Biochemist: How does a binder grip a largely helical surface where acidic side chains lie among exposed hydrophobic ones? Covering the greasy patches risks taking water away from the carboxylates beside them. That is the problem on this DUF465 domain-containing protein from Gammaproteobacteria.

The target sequence is MLGENHSLNSDFPELKDTIAALNKNDTTFAEKAKEYEELDKEIRVLELKDAPIDDEAMHQLKHDRAVLKDVLYQRLLSESK

The starting nanobody is QWQLVESGGGLVQAGGSLRLSCTASGFGRRVYMYGWYRQTAGNEREWVAFILSSGRTAYADSVKGRFTISRDNAKNTVYLQMNSLKPEDTAVYYCATFAESYGDSPRYRFYWGQGTPVTVSS

The two are predicted to dock like this:
Amino acid sequence: MLGENHSLNSDFPELKDTIAALNKNDTTFAEKAKEYEELDKEIRVLELKDAPIDDEAMHQLKHDRAVLKDVLYQRLLSESK
Amino acid sequence: QWQLVESGGGLVQAGGSLRLSCTASGFGRRVYMYGWYRQTAGNEREWVAFILSSGRTAYADSVKGRFTISRDNAKNTVYLQMNSLKPEDTAVYYCATFAESYGDSPRYRFYWGQGTPVTVSS
Repeated sequence: MLGENHSLNSDFPELKDTIAALNKNDTTFAEKAKEYEELDKEIRVLELKDAPIDDEAMHQLKHDRAVLKDVLYQRLLSESK
Repeated sequence: QWQLVESGGGLVQAGGSLRLSCTASGFGRRVYMYGWYRQTAGNEREWVAFILSSGRTAYADSVKGRFTISRDNAKNTVYLQMNSLKPEDTAVYYCATFAESYGDSPRYRFYWGQGTPVTVSS
């Protein structure tokens, strides 16, 4: 239960039903949503454990997370028309 | 007892390729990251690349497009494929991991190998 799609549902609480539908019916969306959740969890783990990771490396991870979030959001918007 | 054992360093001409290997053993269950760093004389270690436990990779701008990090989970081995080498890539290359340490303090630690020297001649 803990850790399932919490980041995406937390980011877009008004779209929870759309997220659930797309996870069920759109394989590409489901794969990207899983990738986003895994990356978000990894970034949080590195931050919480004070990992001595270079600023450039952390910046790249956060950028990748933002790109995934944007792709997922645009797909959610297209479905909610 | 944990180990990080690097191999594959050597002398190569500019434009050439090398493949570095790092075999890891004795770490606990929580390995978060494997990475490659490098150090030239008189300078601090600089980050080169990492691969997360998920398989996601990242690269320093200076090596992007030329170097590839990969992992073979069955062999607990991380690789750095270095192509199109330049004299500026000359350094001692270190394998590193960030992992949870069972029962020890601090609970999370960054672990380093001994390094493997790479020399790129012009």

Structural biologist: All structures and binding effects here are computed, not measured, and may be mistaken. Numbering runs sequentially along each chain, without an antibody scheme. Every change is in the binder, and each round is compared with the reference, the best design so far.

Biochemist: Would you keep the A58→S/Y108→R variant or drop it?

Structural biologist: Drop it; predicted binding suffers. In the reference, A58 in CDR2 rests against target Q60, and Y108 in CDR3 lies against target K49 and hydrogen-bonds to it. The variant has no reliable placement. Arginine might repel that lysine, but its effect can't be separated from the serine's.

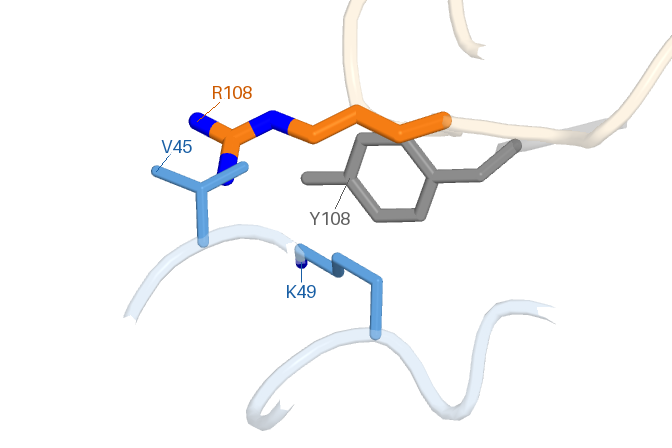
Y108→R beside target V45 and K49, with the old side chain gray, the new one orange and target residues blue. Each close-up shows one of several predicted models, with close polar atoms joined by dashes; the discussion ignores those that don't recur across predictions.

Biochemist: Which direction does binding move with S53→I/R56→L?

Structural biologist: Downward, in the prediction. Both sit in CDR2, where S53 grazes target E42, while R56 forms salt bridges with target E35 and D64 and leans on L39 and L61. The new contacts are uncertain, but neither replacement offers a polar group to those acids.

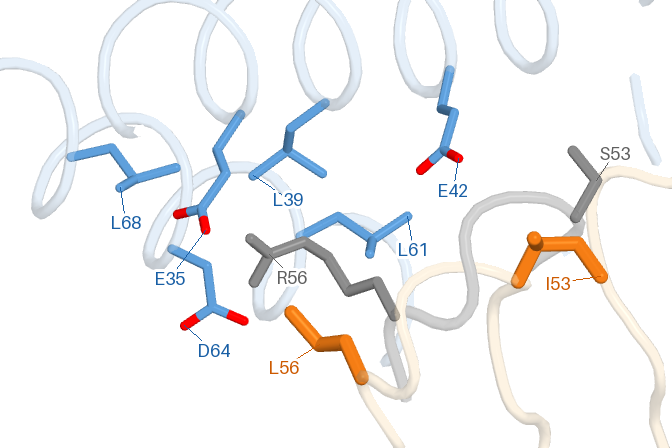
S53→I/R56→L with target E35, L39, E42, L61 and D64.

Biochemist: Is F50→G/F98→I harmful or helpful to the complex?

Structural biologist: Harmful, as modelled. F50 in CDR2 covers target I53, A57 and L61, and F98 in CDR3 covers target L46, K49, A51 and P52. No trustworthy pose emerges without the two rings, plausibly because so much hydrophobic surface goes at once.

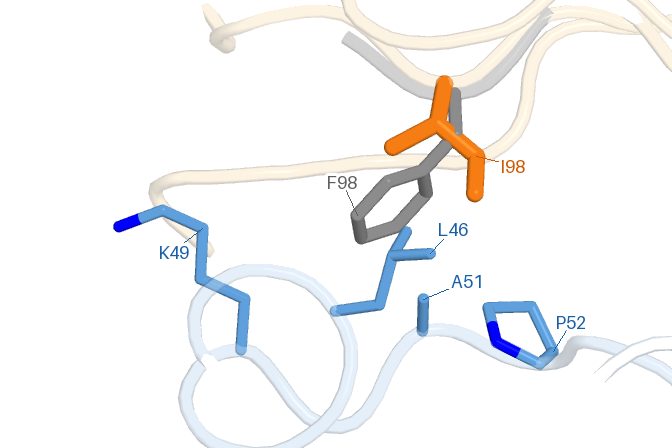
F98→I overlaid on the reference pose, near target L46, K49, A51 and P52.

Biochemist: Would R56→N/Y59→K disrupt binding?

Structural biologist: Yes, it is expected to weaken, and the variant's position is unclear. Asparagine is neutral and probably too short to span the acids that R56 reaches. Y59 in CDR2 has a backbone hydrogen bond with target Q60, which says little about what lysine would do there.

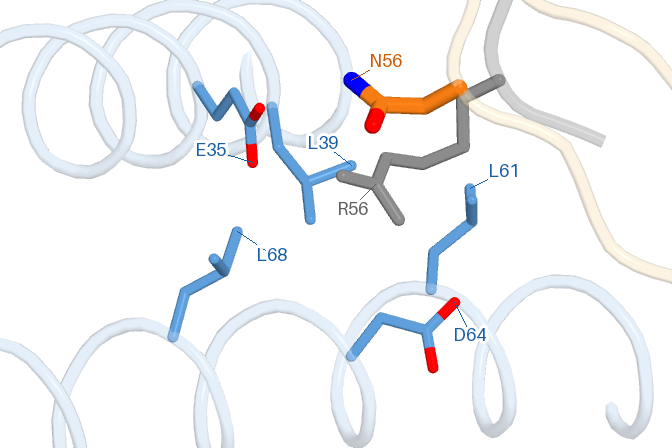
R56→N with target E35, L39, L61 and D64.

Biochemist: Compare L52→Y/R56→H with the reference: which binds more tightly?

Structural biologist: The reference does, by prediction. Its L52, in CDR2, nestles against target E42 and L61, where tyrosine may be too bulky. Histidine also shortens the side chain facing target E35 and D64. Without a dependable pose, I can't blame either change alone.

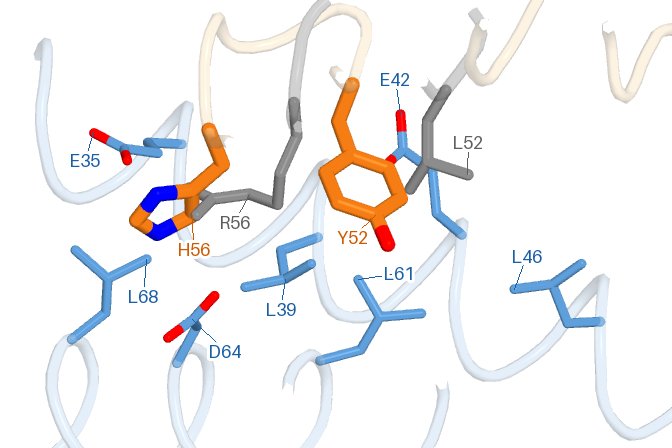
L52→Y/R56→H among target E35, L39, E42, L46, L61 and D64.

Biochemist: Does the F98→H/Y108→F variant lose affinity?

Structural biologist: Yes, computed affinity falls, and the new arrangement is unresolved. Histidine brings polarity to the position covering target L46 and A51, while phenylalanine lacks the hydroxyl that likely bonds to target K49. Either could cost something.

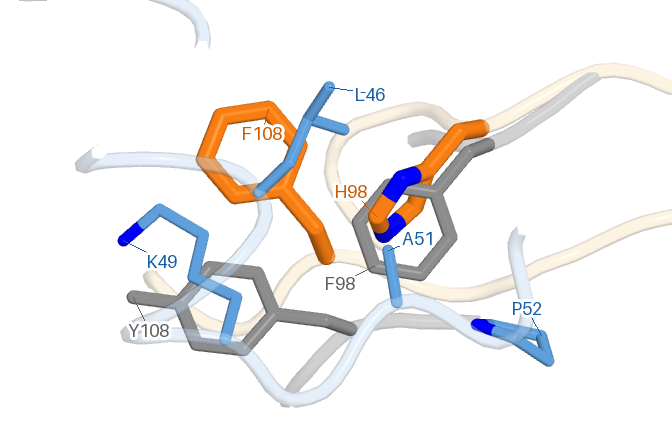
F98→H/Y108→F overlaid on the reference pose, beside target L46, K49, A51 and P52.

Biochemist: Would you keep M33→L/A58→I or drop it?

Structural biologist: Keep it; predicted binding improves, and both changes enter the reference. Where alanine meets only target Q60, I58 reaches A57, Q60 and L61. Position 33 in CDR1 trades a glancing contact with target I53 for one with L46. Meanwhile, binder F50 and R56 let go of target L61, and binder F98 of target P52. Better hydrophobic filling by isoleucine is a plausible explanation, though neither change is tested alone.

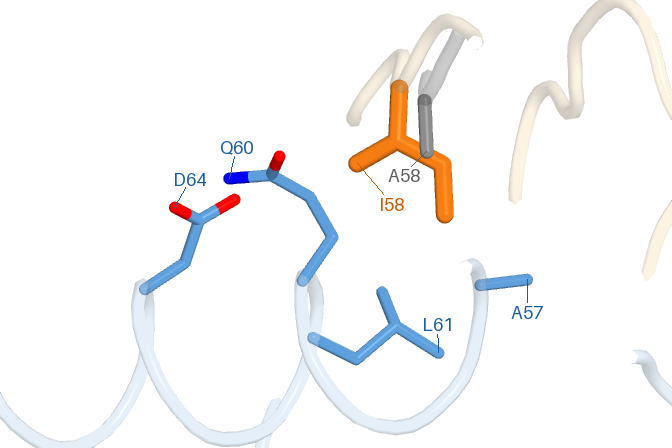
A58→I with target A57, Q60, L61 and D64.

Biochemist: Which way does binding move with S54→G/I58→E?

Structural biologist: Sharply downward in the prediction, with no credible pose. S54 in CDR2 holds target E42 through backbone and side-chain hydrogen bonds, and glycine has no hydroxyl to contribute. Glutamate at 58 would bring charge onto target A57 and L61, near the acidic D64.

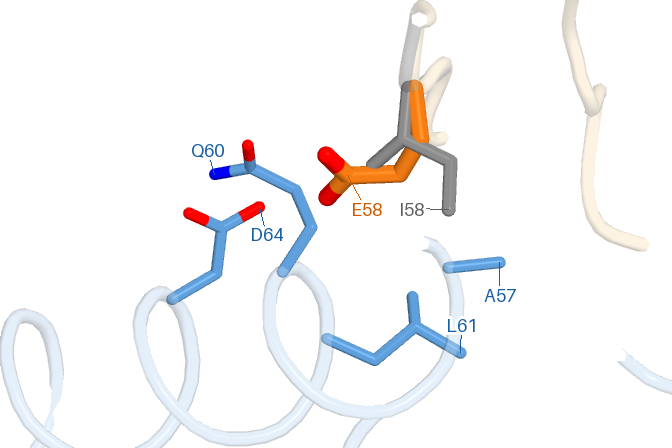
I58→E overlaid on the reference pose, facing target A57, Q60, L61 and D64.

Biochemist: Does L52→W/F110→L help or harm the complex?

Structural biologist: It is predicted to do considerable harm. Tryptophan may overfill the leucine's space against target E42 and L61, and shrinking F110 in CDR3 may weaken its contact with target P52. Both are inferences, since the variant can't be placed reliably.

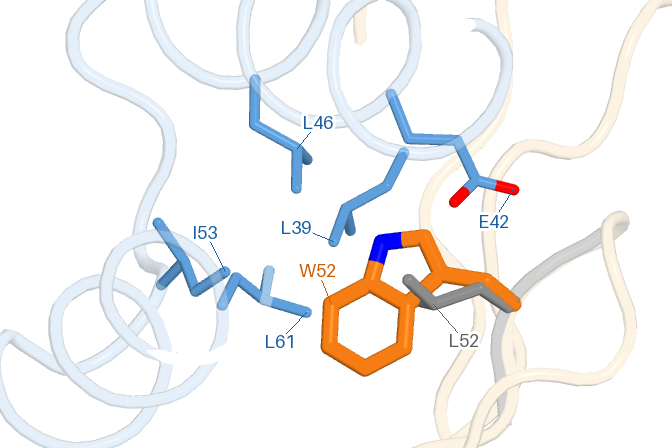
L52→W overlaid on the reference pose, among target L39, E42, L46, I53 and L61.

Biochemist: Would L52→N/R56→I disrupt binding?

Structural biologist: Yes, severely, as modelled, leaving no clear arrangement. The chemistry looks reversed: a polar amide replaces the leucine touching target L61, while a hydrocarbon replaces the arginine paired with target E35 and D64.

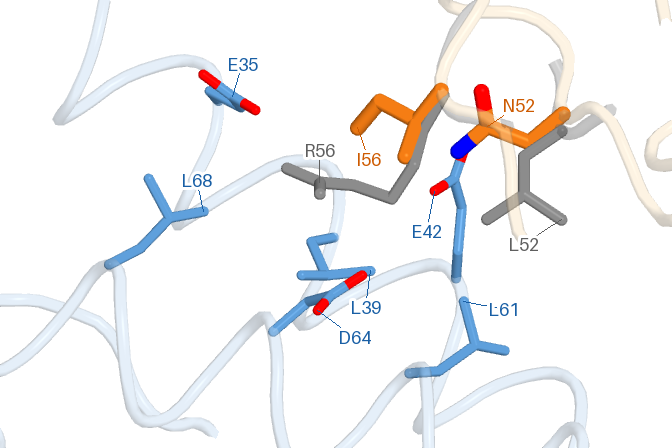
L52→N/R56→I overlaid on the reference pose, with target E35, E42, L61 and D64.

Biochemist: Which binds more tightly, L52→Y/R56→S or the reference?

Structural biologist: The reference, by a wide predicted margin. The variant's contacts are unknown, but serine is unlikely to reach the acids that R56 does. Tyrosine again replaces the leucine against target E42 and L61, so crowding remains a suspect.

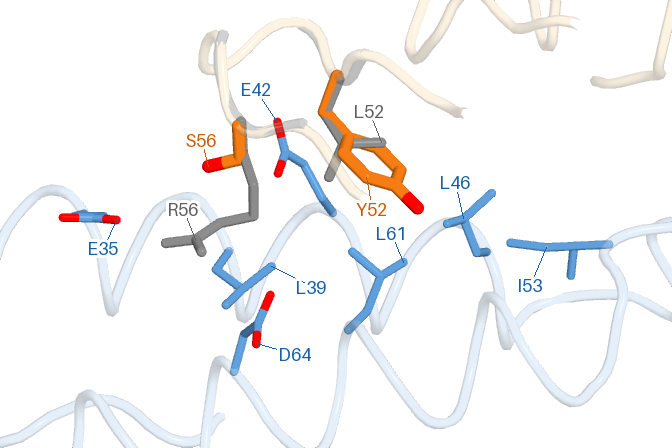
L52→Y/R56→S overlaid on the reference pose, near target E35, E42, L61 and D64.

Biochemist: Does F98→L/G103→D lose affinity?

Structural biologist: No, predicted affinity is roughly preserved, and the reference stays. F98 presses on target L46, K49 and A51, whereas leucine only brushes L46 and A51. Position 103 in CDR3 has no lasting target contact either way, and framework Y37 gains packing against target D54. The ring at 98 seems dispensable in this combination.

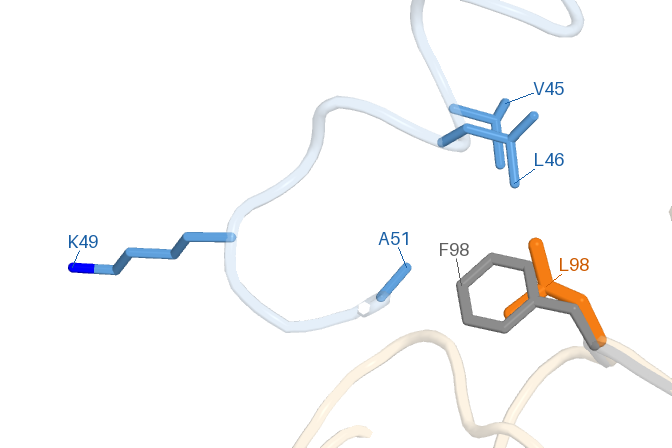
F98→L with target V45, L46, K49 and A51.

Biochemist: Keep or drop S53→D/R56→T?

Structural biologist: Drop it; computed binding suffers badly, and no pose is convincing. In the current reference, S53 hydrogen-bonds to target E42, so aspartate would set one acid against another. Threonine also removes the positive charge beside target E35 and D64.

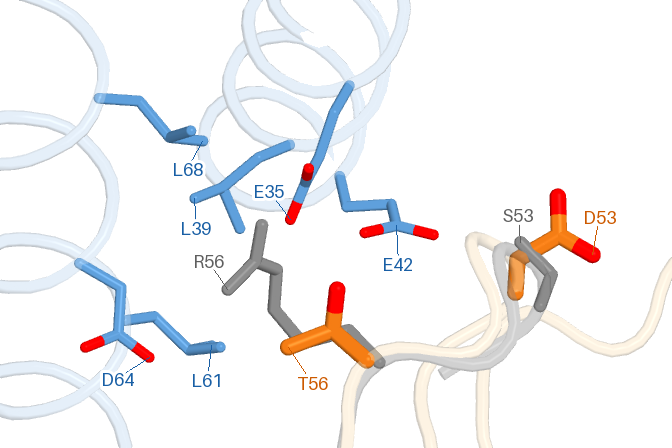
S53→D/R56→T overlaid on the reference pose, beside target E35, L39, E42 and D64.

Biochemist: Where does binding go with Y32→M/L52→Y?

Structural biologist: Steeply downward, by prediction, with the geometry unsettled. Methionine replaces the CDR1 ring lying on target V45. Tyrosine at 52 now fares poorly with different partners, which suggests limited room beside target E42 and L61 without proving it.

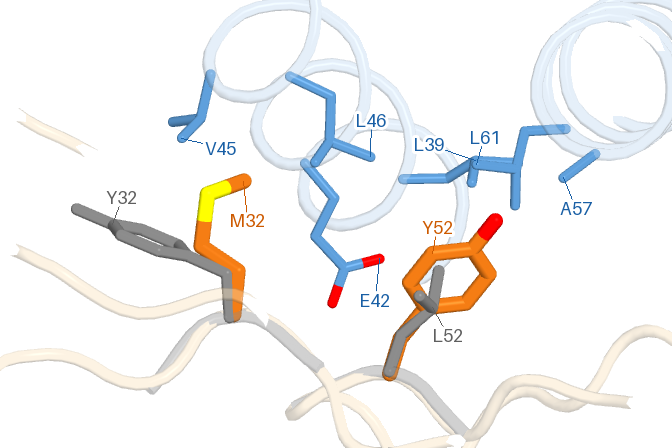
Y32→M/L52→Y overlaid on the reference pose, with target E42, V45, L46 and L61.

Biochemist: Is S53→K/R56→Y harmful or helpful?

Structural biologist: Very harmful, as computed. Lysine might seem suited to target E42, but it may not fit where serine makes its hydrogen bond. Tyrosine can't reproduce the salt bridges to target E35 and D64. With no secure pose, the cause stays open.

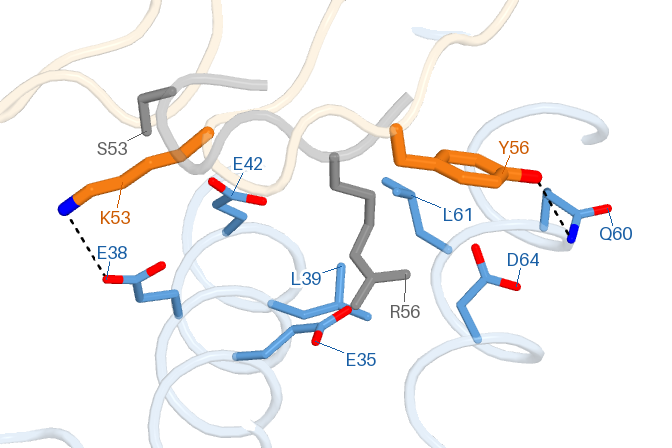
S53→K/R56→Y among target E35, E38, L39, E42 and D64.

Biochemist: Would L52→K/S54→N disrupt binding?

Structural biologist: Yes, a large loss is predicted, and the placement is doubtful. L52 and S54 both meet target E42. Lysine could pair with that acid in principle, but would carry charge toward target L61, while asparagine may upset the serine's hydrogen-bond geometry.

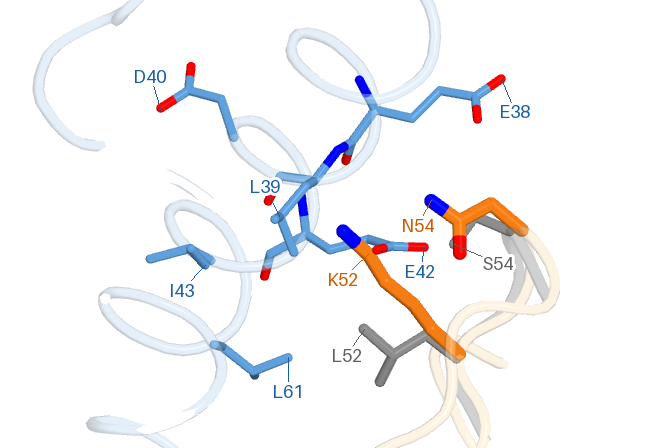
L52→K/S54→N overlaid on the reference pose, near target E38, L39, E42 and L61.

Biochemist: Between R56→L/F98→L and the reference, which binds more tightly?

Structural biologist: The reference is expected to, by far; the variant finds no dependable pose. Since leucine at 98 is tolerated alongside G103→D, suspicion falls on position 56. Leucine there might touch target L39, but offers nothing to target E35 or D64.

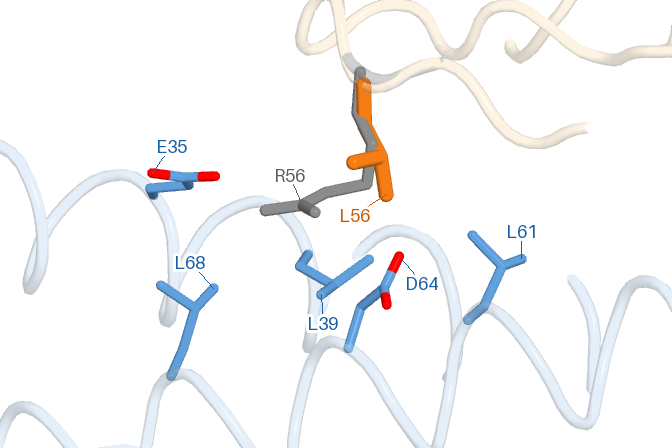
R56→L overlaid on the reference pose, with target E35, L39, L61 and D64.

Biochemist: Does S53→G/F98→Y lose affinity?

Structural biologist: Yes, modelled affinity drops, and the binder shifts. Glycine only skims target E42, losing the serine's hydrogen bond. Y98 keeps target K49 but exchanges L46 and A51 for V45. Binder W47 moves from target E56 to I53, and binder F50 from target A57 to L46. Binder L52 loses target L61, while binder D61 gains a backbone hydrogen bond with target D54. The new contacts apparently don't repay the losses.

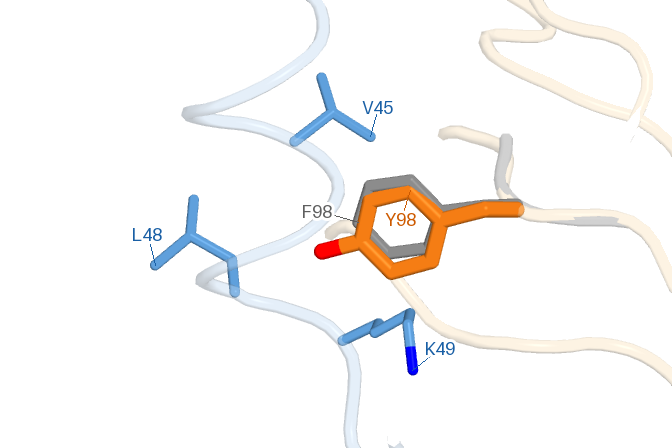
F98→Y with target V45, L48 and K49, the reference binder overlaid on the new pose.

Biochemist: Would you keep R56→H/P106→D or drop it?

Structural biologist: Keep it; predicted binding improves greatly, making this the reference. Histidine gives up the salt bridges with target E35 and D64, but retains contact with L39, packs against D64 and hydrogen-bonds to it. Binder S53 gains a backbone hydrogen bond with target E42, binder S54 settles against target E38, and binder F98 regains target P52. Position 106 in CDR3 has no persistent target contact before or after.

A compact polar ring may let CDR2 sit more snugly, although D106 could act indirectly through its loop, so the credit can't be assigned. The earlier setback with histidine may reflect its partner, L52→Y, or the different reference.

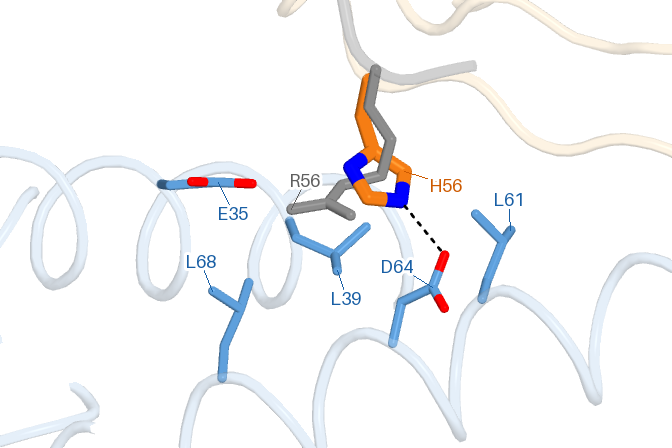
R56→H with target E35, L39, L61 and D64.

Biochemist: Which design comes out best overall?

Structural biologist: The one carrying M33→L/R56→H/A58→I/P106→D. It is predicted to bind far better than the start, with moderate confidence in its interface.

Its sequence is QWQLVESGGGLVQAGGSLRLSCTASGFGRRVYLYGWYRQTAGNEREWVAFILSSGHTIYADSVKGRFTISRDNAKNTVYLQMNSLKPEDTAVYYCATFAESYGDSDRYRFYWGQGTPVTVSS

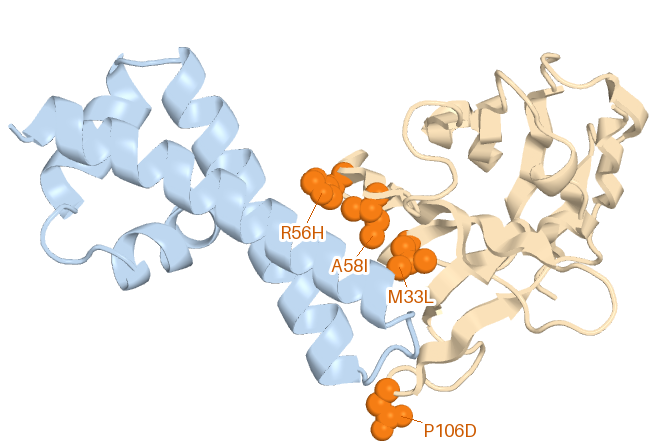
The whole final complex, with the target pale blue, the binder pale orange and side chains that differ from the start as orange spheres.

Biochemist: So what does this target want from a binder?

Structural biologist: The predictions favor a CDR2 that combines moderate hydrophobic bulk with compact hydrogen-bonding groups. Binder F50, L52 and I58 together cover target I53, A57 and L61. Serines at 53 and 54 satisfy target E42, and histidine at 56 serves both target L39 and D64. Acidic as the site is, salt bridges from 56 appear unnecessary.

Around that center, binder Y32 and L33 meet target V45 and L46, and framework Y37 and W47 engage target D54. The CDR3 aromatics F98, Y108 and F110 cover the target from L46 to I53, with leucine apparently tolerable at 98.

The predictions discourage large rings or polar residues at binder 52, charge at 53 or 58, giving up the serine hydroxyls, and stripping the rings from 50 and 98 together. At 56, aliphatic side chains, small polar ones and tyrosine all appear only in poorer variants. Because every change comes paired with another, these preferences are inferred, but they point toward fitted hydrophobic side chains over the target's nonpolar patches, with hydrogen-bond partners for the acids alongside.